# Reshaping a nanobody's interface with SarZ

The starting design was a 115-residue nanobody set against a mostly helical surface of SarZ, an HTH-type transcriptional regulator from Lactobacillales.

Target sequence: MTTHVHIADQLCFSTYNVNRLFNKFYQEALAPYKLTYSQYLLLTALWENDHQELRDLGEVLHLKSNTLTPLVKRMEQRGWVSRTRPDDKRRLIVNLTDKAKASEEPIHEELATCLGRRHMSYEDYQQALALNQKFIAAFNE

Starting design: QLQLVESGGGLVQAGGSMRLSCAASRNIEYYIVGWHRQAPGKQRELVAKIYLEEINYADSVKGRFTISRDNTKNTVYLQMNSLKVEDTAVYYCAAHALPVGFTYWGQGTQVTVSS

The two are predicted to dock like this:
């Protein structure tokens, strides 16, 4: 008798599937705001610390300039952020608009509601996060 | 903006009981709601939290404190029994929404346990 490793029992496929399902979850939850997950992450970084340099945002979000620059431009065009060049014009600062500031609480509430309706336990959520952090550390060496 | 208002604090003798209330300005059913306390000269510490049906307590209060919620009143309670002098602190209500990293805090209510 020969045995095969079932694809559902492979950790890499499990991780791939969880990521796909999280992306789908955020896409559905953020649909009323017409935000992608990447755009939401940009807002999250700015809600924590407004007025950040573009390159600092790239480091925080693990996004390269060729991905980040079009993302910020589109968000500016839709009124979520503004870009300014203070004193030396060599630095590009990304700032929340009033629309973005006013949207933080409603977006947080929507995400909390959507996640809560799936009845994921807080303990499981925290254990998954801790394991992900270990994998990230191991693969980054 | 979500507002949390604590009430029910005051002076109580050791061995006594007290119930704190945290009234929210809107529905917090899907929030992690916790009671924290800060004694003079110490850092704020988690006392109890409730998320859906999941409840957790700090070891120092297990068996003495009970957290509960009434979603129809947007209110979370902390029943404190067998109070000790070391339970003296300002007690804060906090609400935290998974998966976001932002926490809403109340202004706190003083609990003083006298010997």
């Amino acid at each position: 008798m020969t045995t095969h490793v079932h694809i559902a029992d492979q950790l890499c496929f499990s991780t791939y599937n969880v990521n796909r399902l999280f992306n789908k979850f955020y896409q559905e939850a953020l649909a009323p705001y017409k935000l992608t997950y990447s755009q939401y992450l940009l807002l999250t970084a700015l809600w924590e610390n407004d007025h950040q340099e573009l390159r600092d945002l790239g480091e925080v979000l693990h996004l390269k300039s060729n991905t980040l620059t079009p993302l910020v431009k589109r968000m500016e065009q839709r009124g979520w952020v503004s870009r300014t060049r203070p004193d030396d014009k060599r630095r590009l600062i990304v700032n929340l608009t009033d629309k973005a500031k006013a949207s933080e609480e409603p977006i947080h509430e929507e995400l909390a509601t959507c996640l809560g309706r799936r009845h994921m336990s807080y303990e499981d959520y925290q254990q998954a996060l801790a394991l992900n952090q270990k994998f990230i550390a191991a693969f980054n060496e | 903006q979500l507002q949390l208002v604590e009430s029910g604090g005051g002076l109580v003798q050791a061995g006594g009981s007290m119930r704190l209330s945290c009234a929210a300005s809107r529905n917090i059913e899907y929030y992690i709601v916790g009671w924290h306390r800060q004694a003079p000269g110490k850092q704020r510490e988690l006392v109890a939290k409730i998320y859906l049906e999941e409840i957790n307590y700090a070891d120092s209060v297990k068996g003495r404190f009970t957290i509960s919620r009434d979603n129809t009143k947007n209110t979370v309670y902390l029943q404190m029994n067998s109070l000790k002098v070391e339970d003296t602190a300002v007690y804060y209500c906090a609400a935290h929404a998974l998966p976001v990293g932002f926490t809403y805090w109340g202004q706190g209510t003083q609990v003083t346990v006298s010997s």

Residues are numbered sequentially along each chain, without an antibody numbering scheme. The binder's CDR1 loop lay along the target from Glu105 to Arg117, while CDR2 gathered around the target's Tyr122. CDR3 reached a hydrophobic patch formed by the target's Tyr26, Leu111, Leu115 and Tyr125.

Each variant was built on the running best and compared with it. All structures and outcomes here were computed, not measured.

## R26H

R26H left predicted binding about where it was. In CDR1, Arg26 had formed salt bridges with the target's Glu105 and Glu109, whereas histidine offered a hydrogen bond to Glu105. New contacts between the target's Ala112 and the binder's Tyr30, Tyr31 and Ala97 may have offset the lost charge pairing. The starting design remained the running best.

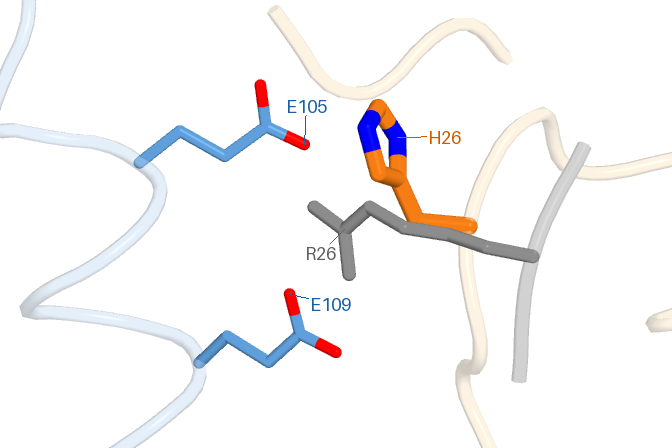
R26H beside the target's Glu105 and Glu109, with the old side chain in gray, the new one in orange and target residues in blue. Each close-up shows one of several predicted models, with close polar atoms joined by dashes; only those that persist from model to model count as bonds in the text.

## L98F

Introducing L98F raised the binder's predicted affinity. This CDR3 position touched the target's Leu115, Tyr122 and Tyr125 both before and after, so the larger, flatter ring probably filled the same hydrophobic space more fully. The binder also gained hydrogen bonds from Tyr31 to the target's Glu109 and from Glu54 to its Ser121. L98F was carried forward.

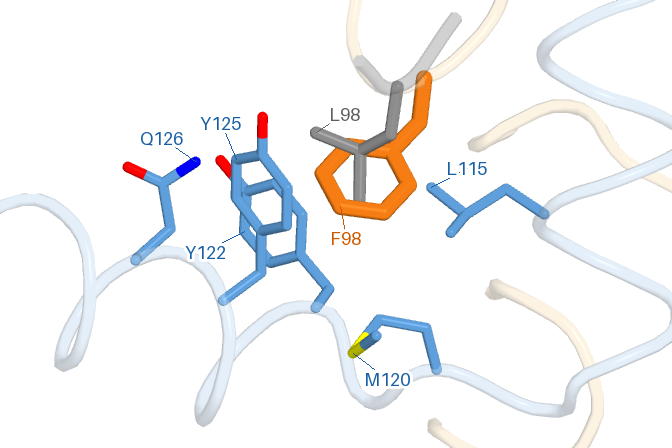
L98F among the target's Leu115, Tyr122 and Tyr125.

## F102Y

The F102Y variant was expected to roughly keep the affinity of the running best. Phe102 in CDR3 had rested against the target's Glu104, and tyrosine preserved that contact while adding a hydrogen bond. Such a bond can be worth little when both partners must give up water to form it. The change was not kept.

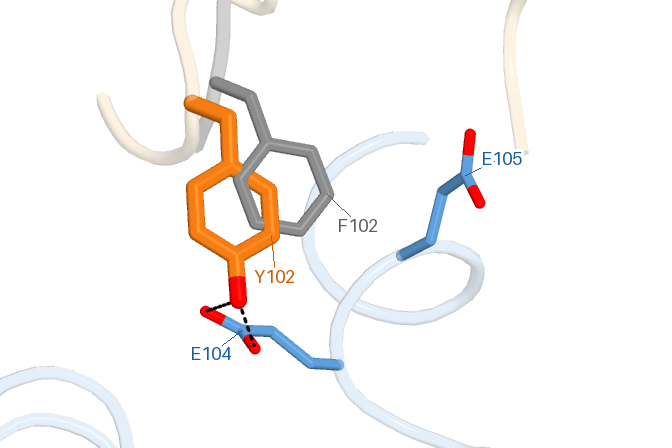
F102Y next to the target's Glu104 and Glu105.

## E54T

Versus the running best, E54T was predicted to be the weaker binder. Glu54 in CDR2 had hydrogen-bonded to the target's Ser121 and the backbone of Tyr122 and Glu123. Threonine removed a negative charge near Glu123 but only grazed that residue, apparently too short to make those bonds. They seemed to outweigh any repulsion, and glutamate stayed.

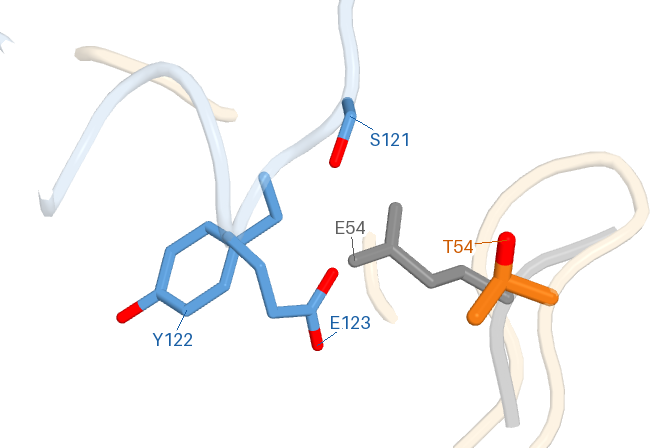
E54T facing the target's Ser121, Tyr122 and Glu123.

## Y30Q

Y30Q sent predicted binding sharply downward. The ring of Tyr30 in CDR1 had lain across the target's Thr113, Gly116 and Arg117. A glycine leaves a shallow hollow on a helix, which plausibly suits a flat ring better than a flexible, polar glutamine. The variant could not be placed reliably on the target, so its contacts were unknown, and it was dropped.

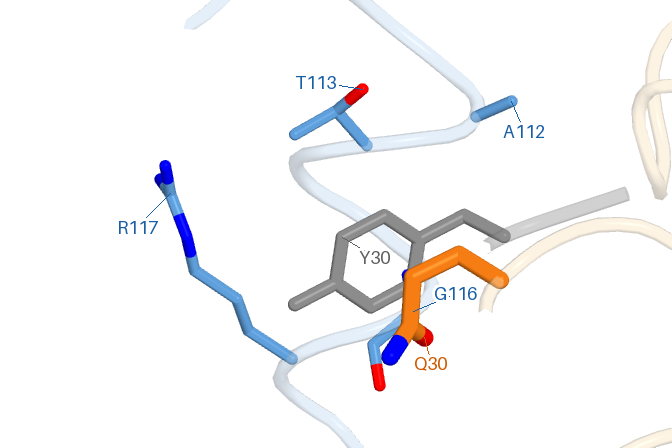
Y30Q with the target's Thr113, Gly116 and Arg117.

## I32M

Introducing I32M left the modelled affinity essentially unchanged. Isoleucine and methionine at this CDR1 position both leaned on the target's Tyr122, an apparently even trade between hydrophobic side chains of similar size. The running best still carried only L98F.

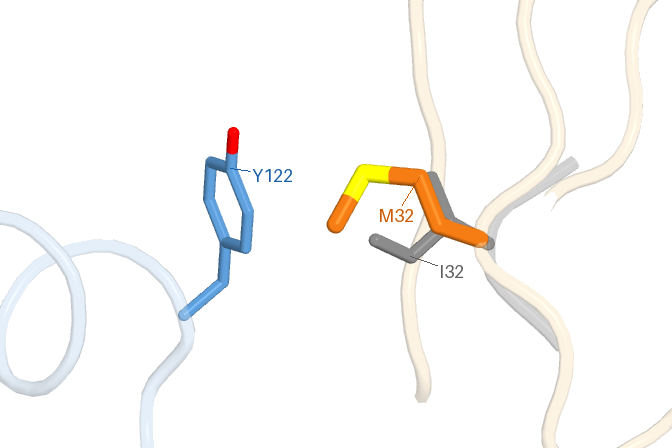
I32M beside the target's Tyr122.

## G101A

The G101A variant was predicted to lose affinity. Gly101 in CDR3 had merely brushed the target's His108, and alanine made no consistent contact, so direct interactions explained little. Glycine allows backbone shapes that alanine resists, and a shifted loop might account for the lost hydrogen bond between the binder's Tyr31 and the target's Glu109. Glycine was retained.

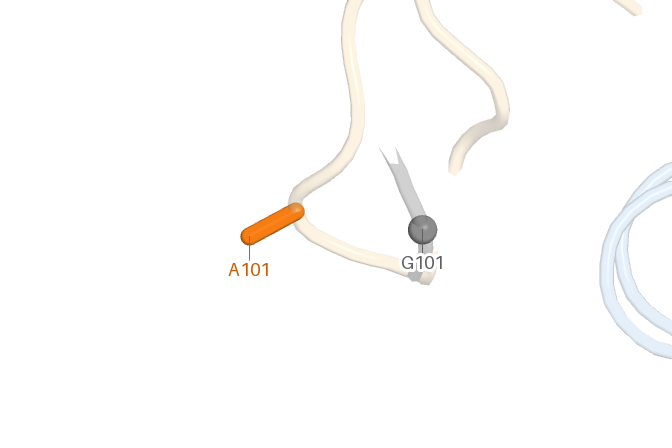
G101A, with the old binder overlaid on the new pose and no target residue near enough to draw.

## F98I

Against the running best, F98I was computed to bind more weakly. Isoleucine still reached the target's Leu115, Tyr122 and Tyr125, although the binder's neighboring Pro99 lost touch with Tyr125. Like the original leucine, a branched aliphatic side chain seemed to fit these tyrosines less well than phenylalanine did. Phe98 stayed.

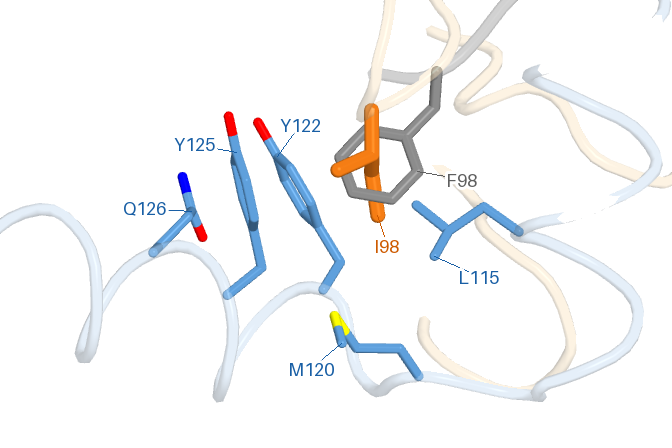
F98I among the target's Leu115, Tyr122 and Tyr125.

## Y30R/Y31F

With Y30R/Y31F, predicted binding fell steeply. In CDR1, arginine replaced the ring covering the target's Thr113, Gly116 and Arg117, while phenylalanine removed the hydroxyl from Tyr31, which had hydrogen-bonded to the target's Glu109. No dependable model of the complex emerged, and the pair was discarded. The Y30Q result made the loss of Tyr30 a plausible cause, but this variant could not separate the changes.

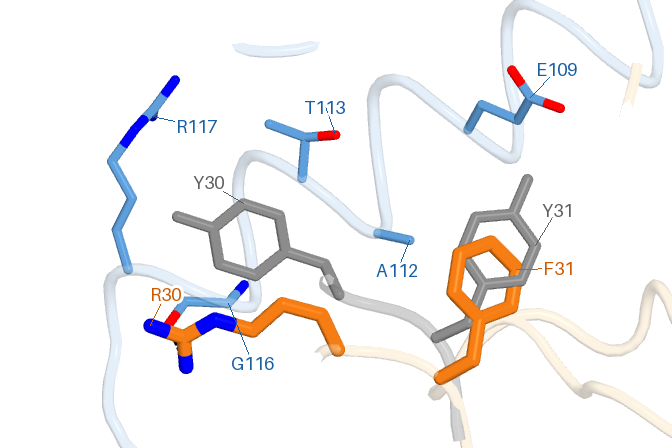
Y30R/Y31F along the target's Glu109, Thr113, Gly116 and Arg117.

## I32A/F102K

Introducing I32A/F102K increased the predicted affinity. The binder's Ala32 still touched the target's Tyr122, with less bulk than isoleucine. In CDR3, Lys102 formed a salt bridge with the target's Glu104, giving that acid a complementary charge in place of a nonpolar ring. Either change could have helped, and both were carried forward with L98F.

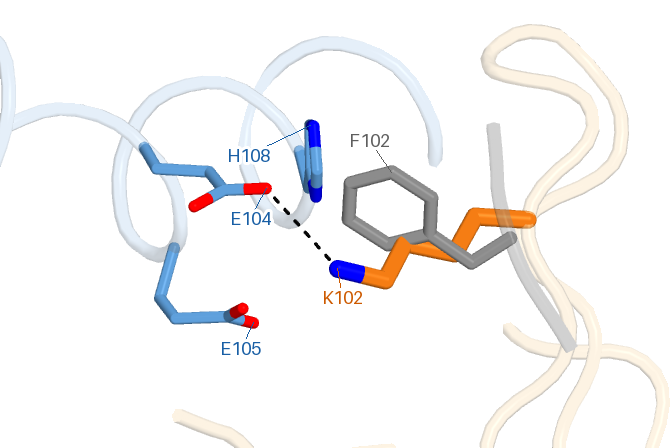
F102K near the target's Glu104, Glu105 and His108, with the old binder overlaid on the new pose.

## Y51I

The Y51I variant was expected to lose a great deal of affinity. Tyr51 in CDR2 had sat against the target's Tyr122. Isoleucine did too, but the binder's Ala32 lost its contact with that residue. The broad aromatic face may have held Tyr122 in a way that a smaller, branched side chain could not. Tyr51 was kept.

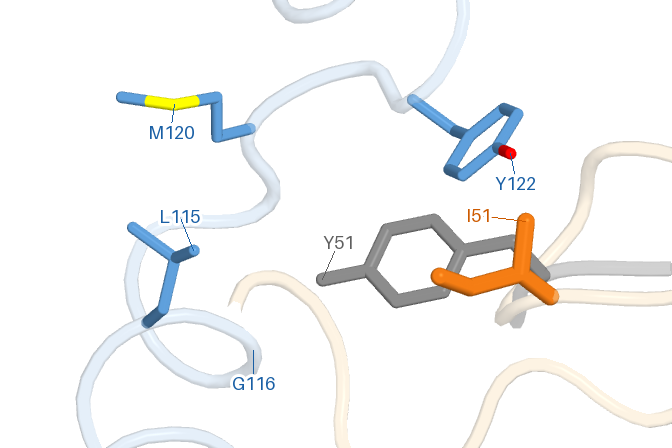
Y51I with the target's Leu115, Gly116, Met120 and Tyr122.

## E54L/K102R

Versus the running best, E54L/K102R was a far weaker binder in the predictions, and its placement was too uncertain to read contacts from. A leucine side chain cannot make Glu54's hydrogen bonds to the target's Ser121 and nearby backbone, whereas arginine could in principle still pair with the target's Glu104. That chemistry and the E54T result pointed toward position 54 without proving it responsible. Neither change was kept.

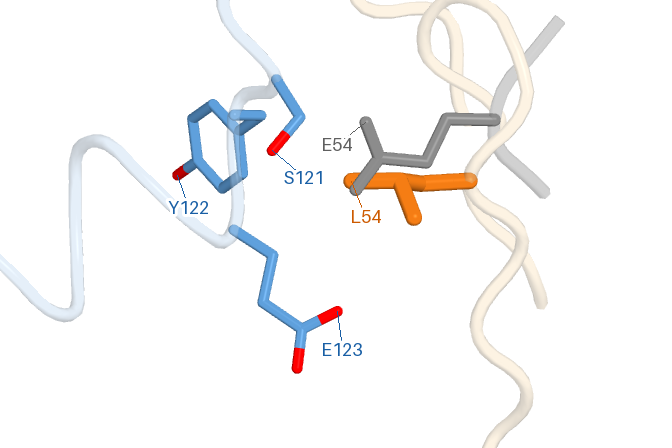
E54L facing the target's Ser121, Tyr122 and Glu123.

## F98W/P99V

F98W/P99V moved predicted binding downward. In CDR3, tryptophan stayed on the target's Tyr122 and Tyr125 but left Leu115 for Gln126 and Leu129. Valine still touched the target's Tyr26, Leu111 and Leu115, though without proline's backbone hydrogen bond to Tyr26. Extra bulk or a less rigid loop could have been responsible, and the pair was set aside.

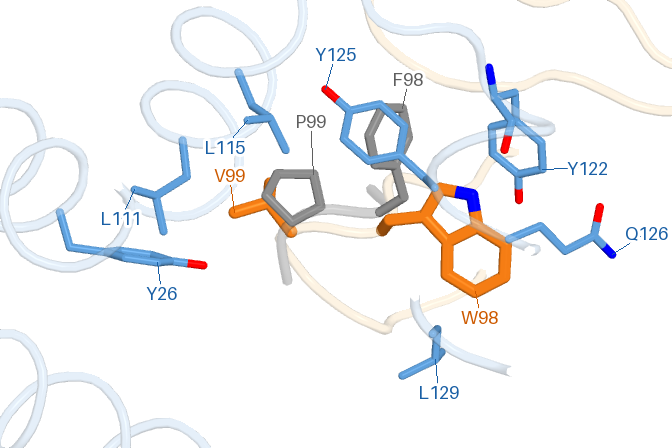
F98W/P99V among the target's Tyr26, Leu111, Leu115, Tyr122, Tyr125 and Leu129.

## H96F

Introducing H96F improved the computed affinity. His96 in CDR3 had touched and hydrogen-bonded to the target's Tyr122, yet phenylalanine made no lasting contact with the target. The benefit was therefore probably indirect, perhaps a resettling of the loop. The binder's Ala97 now met the target's Ala112, and Phe98 traded the target's Leu115 for Gln126 and Leu129. H96F joined the running best.

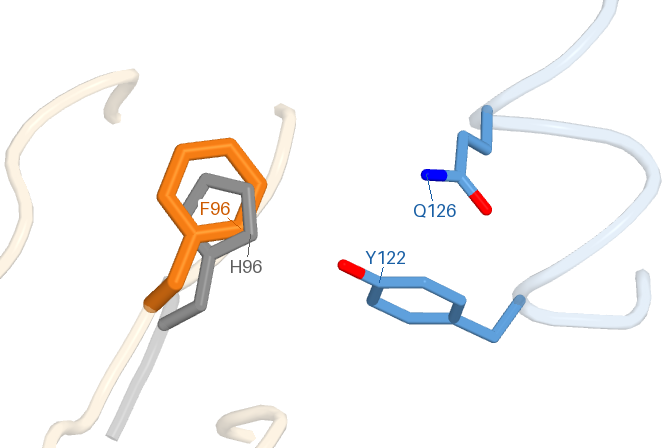
H96F near the target's Tyr122 and Gln126.

## A32I

The A32I variant was predicted to suffer a large loss of affinity. The restored isoleucine touched the target's Tyr122, as alanine had, but its CDR1 neighbors Asn27 and Tyr31 lost their hydrogen bonds to the target's Glu109. The added bulk may have nudged the loop out of position. This variant isolated the value of Ala32, at least alongside Phe96 and Lys102, and alanine stayed.

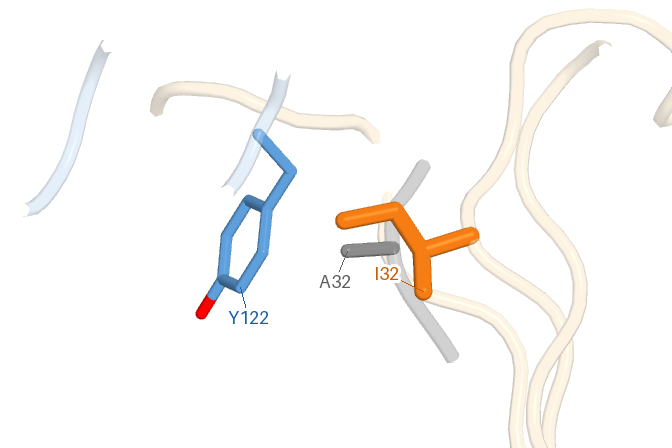
A32I beside the target's Tyr122.

## F98N

Compared with the running best, F98N was modelled as the weaker binder. Asparagine stayed against the target's Tyr122 and Tyr125, made a backbone hydrogen bond to Tyr125 and bonded to Gln126, but no longer reached Leu129. Those polar contacts apparently did not make up for the ring's hydrophobic surface, so Phe98 was retained.

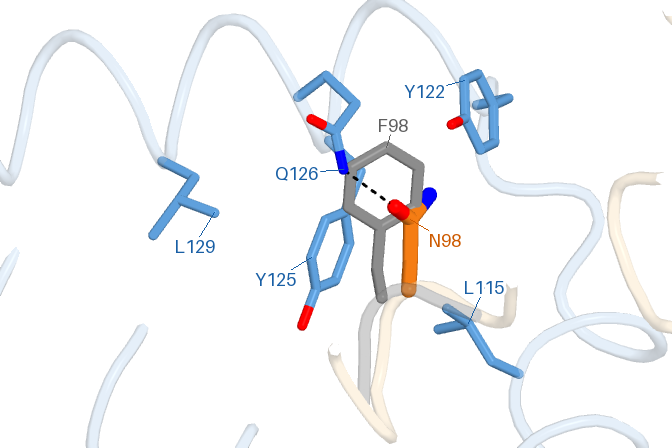
F98N among the target's Tyr122, Tyr125, Gln126 and Leu129.

## I32A/H96F/L98F/F102K in the whole complex

The best design overall carried I32A/H96F/L98F/F102K. It was predicted to bind far better than the starting design, and its interface was modelled with confidence.

Final design: QLQLVESGGGLVQAGGSMRLSCAASRNIEYYAVGWHRQAPGKQRELVAKIYLEEINYADSVKGRFTISRDNTKNTVYLQMNSLKVEDTAVYYCAAFAFPVGKTYWGQGTQVTVSS

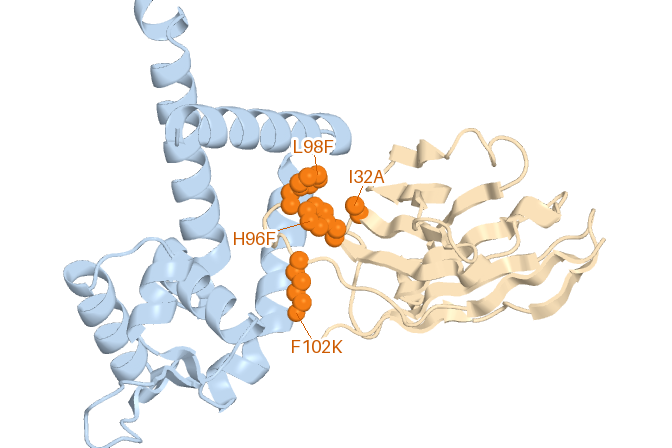
The whole final complex, with the target in pale blue, the binder in pale orange and side chains that differ from the start as orange spheres.

## What SarZ wants from a binder

The predictions favored a close fit around the target's Tyr122, with aromatic rings at binder positions 51 and 98 and a small alanine at 32. At 98, phenylalanine did better than leucine, isoleucine or asparagine. Phenylalanine was also preferred to histidine at 96, and glycine to alanine at 101, probably through their effects on CDR3's shape. The binder's Tyr30 covered the target helix near Gly116, while Pro99 occupied the hydrophobic patch by the target's Leu111 and Leu115.

Among the polar contacts, the models favored keeping the binder's Glu54 within reach of the backbone of the target's Tyr122. The target's acidic Glu104 and Glu109 paired with the binder's Lys102 and Arg26, although the lysine was never tested alone and histidine did about as well at 26.

The predictions argued most strongly against replacing the binder's Tyr30 or Tyr51 with the nonaromatic residues tried, or restoring bulk at 32 in the final design. Extra hydrogen bonds alone did not guarantee a predicted gain, least of all when they came at the cost of a well-placed ring.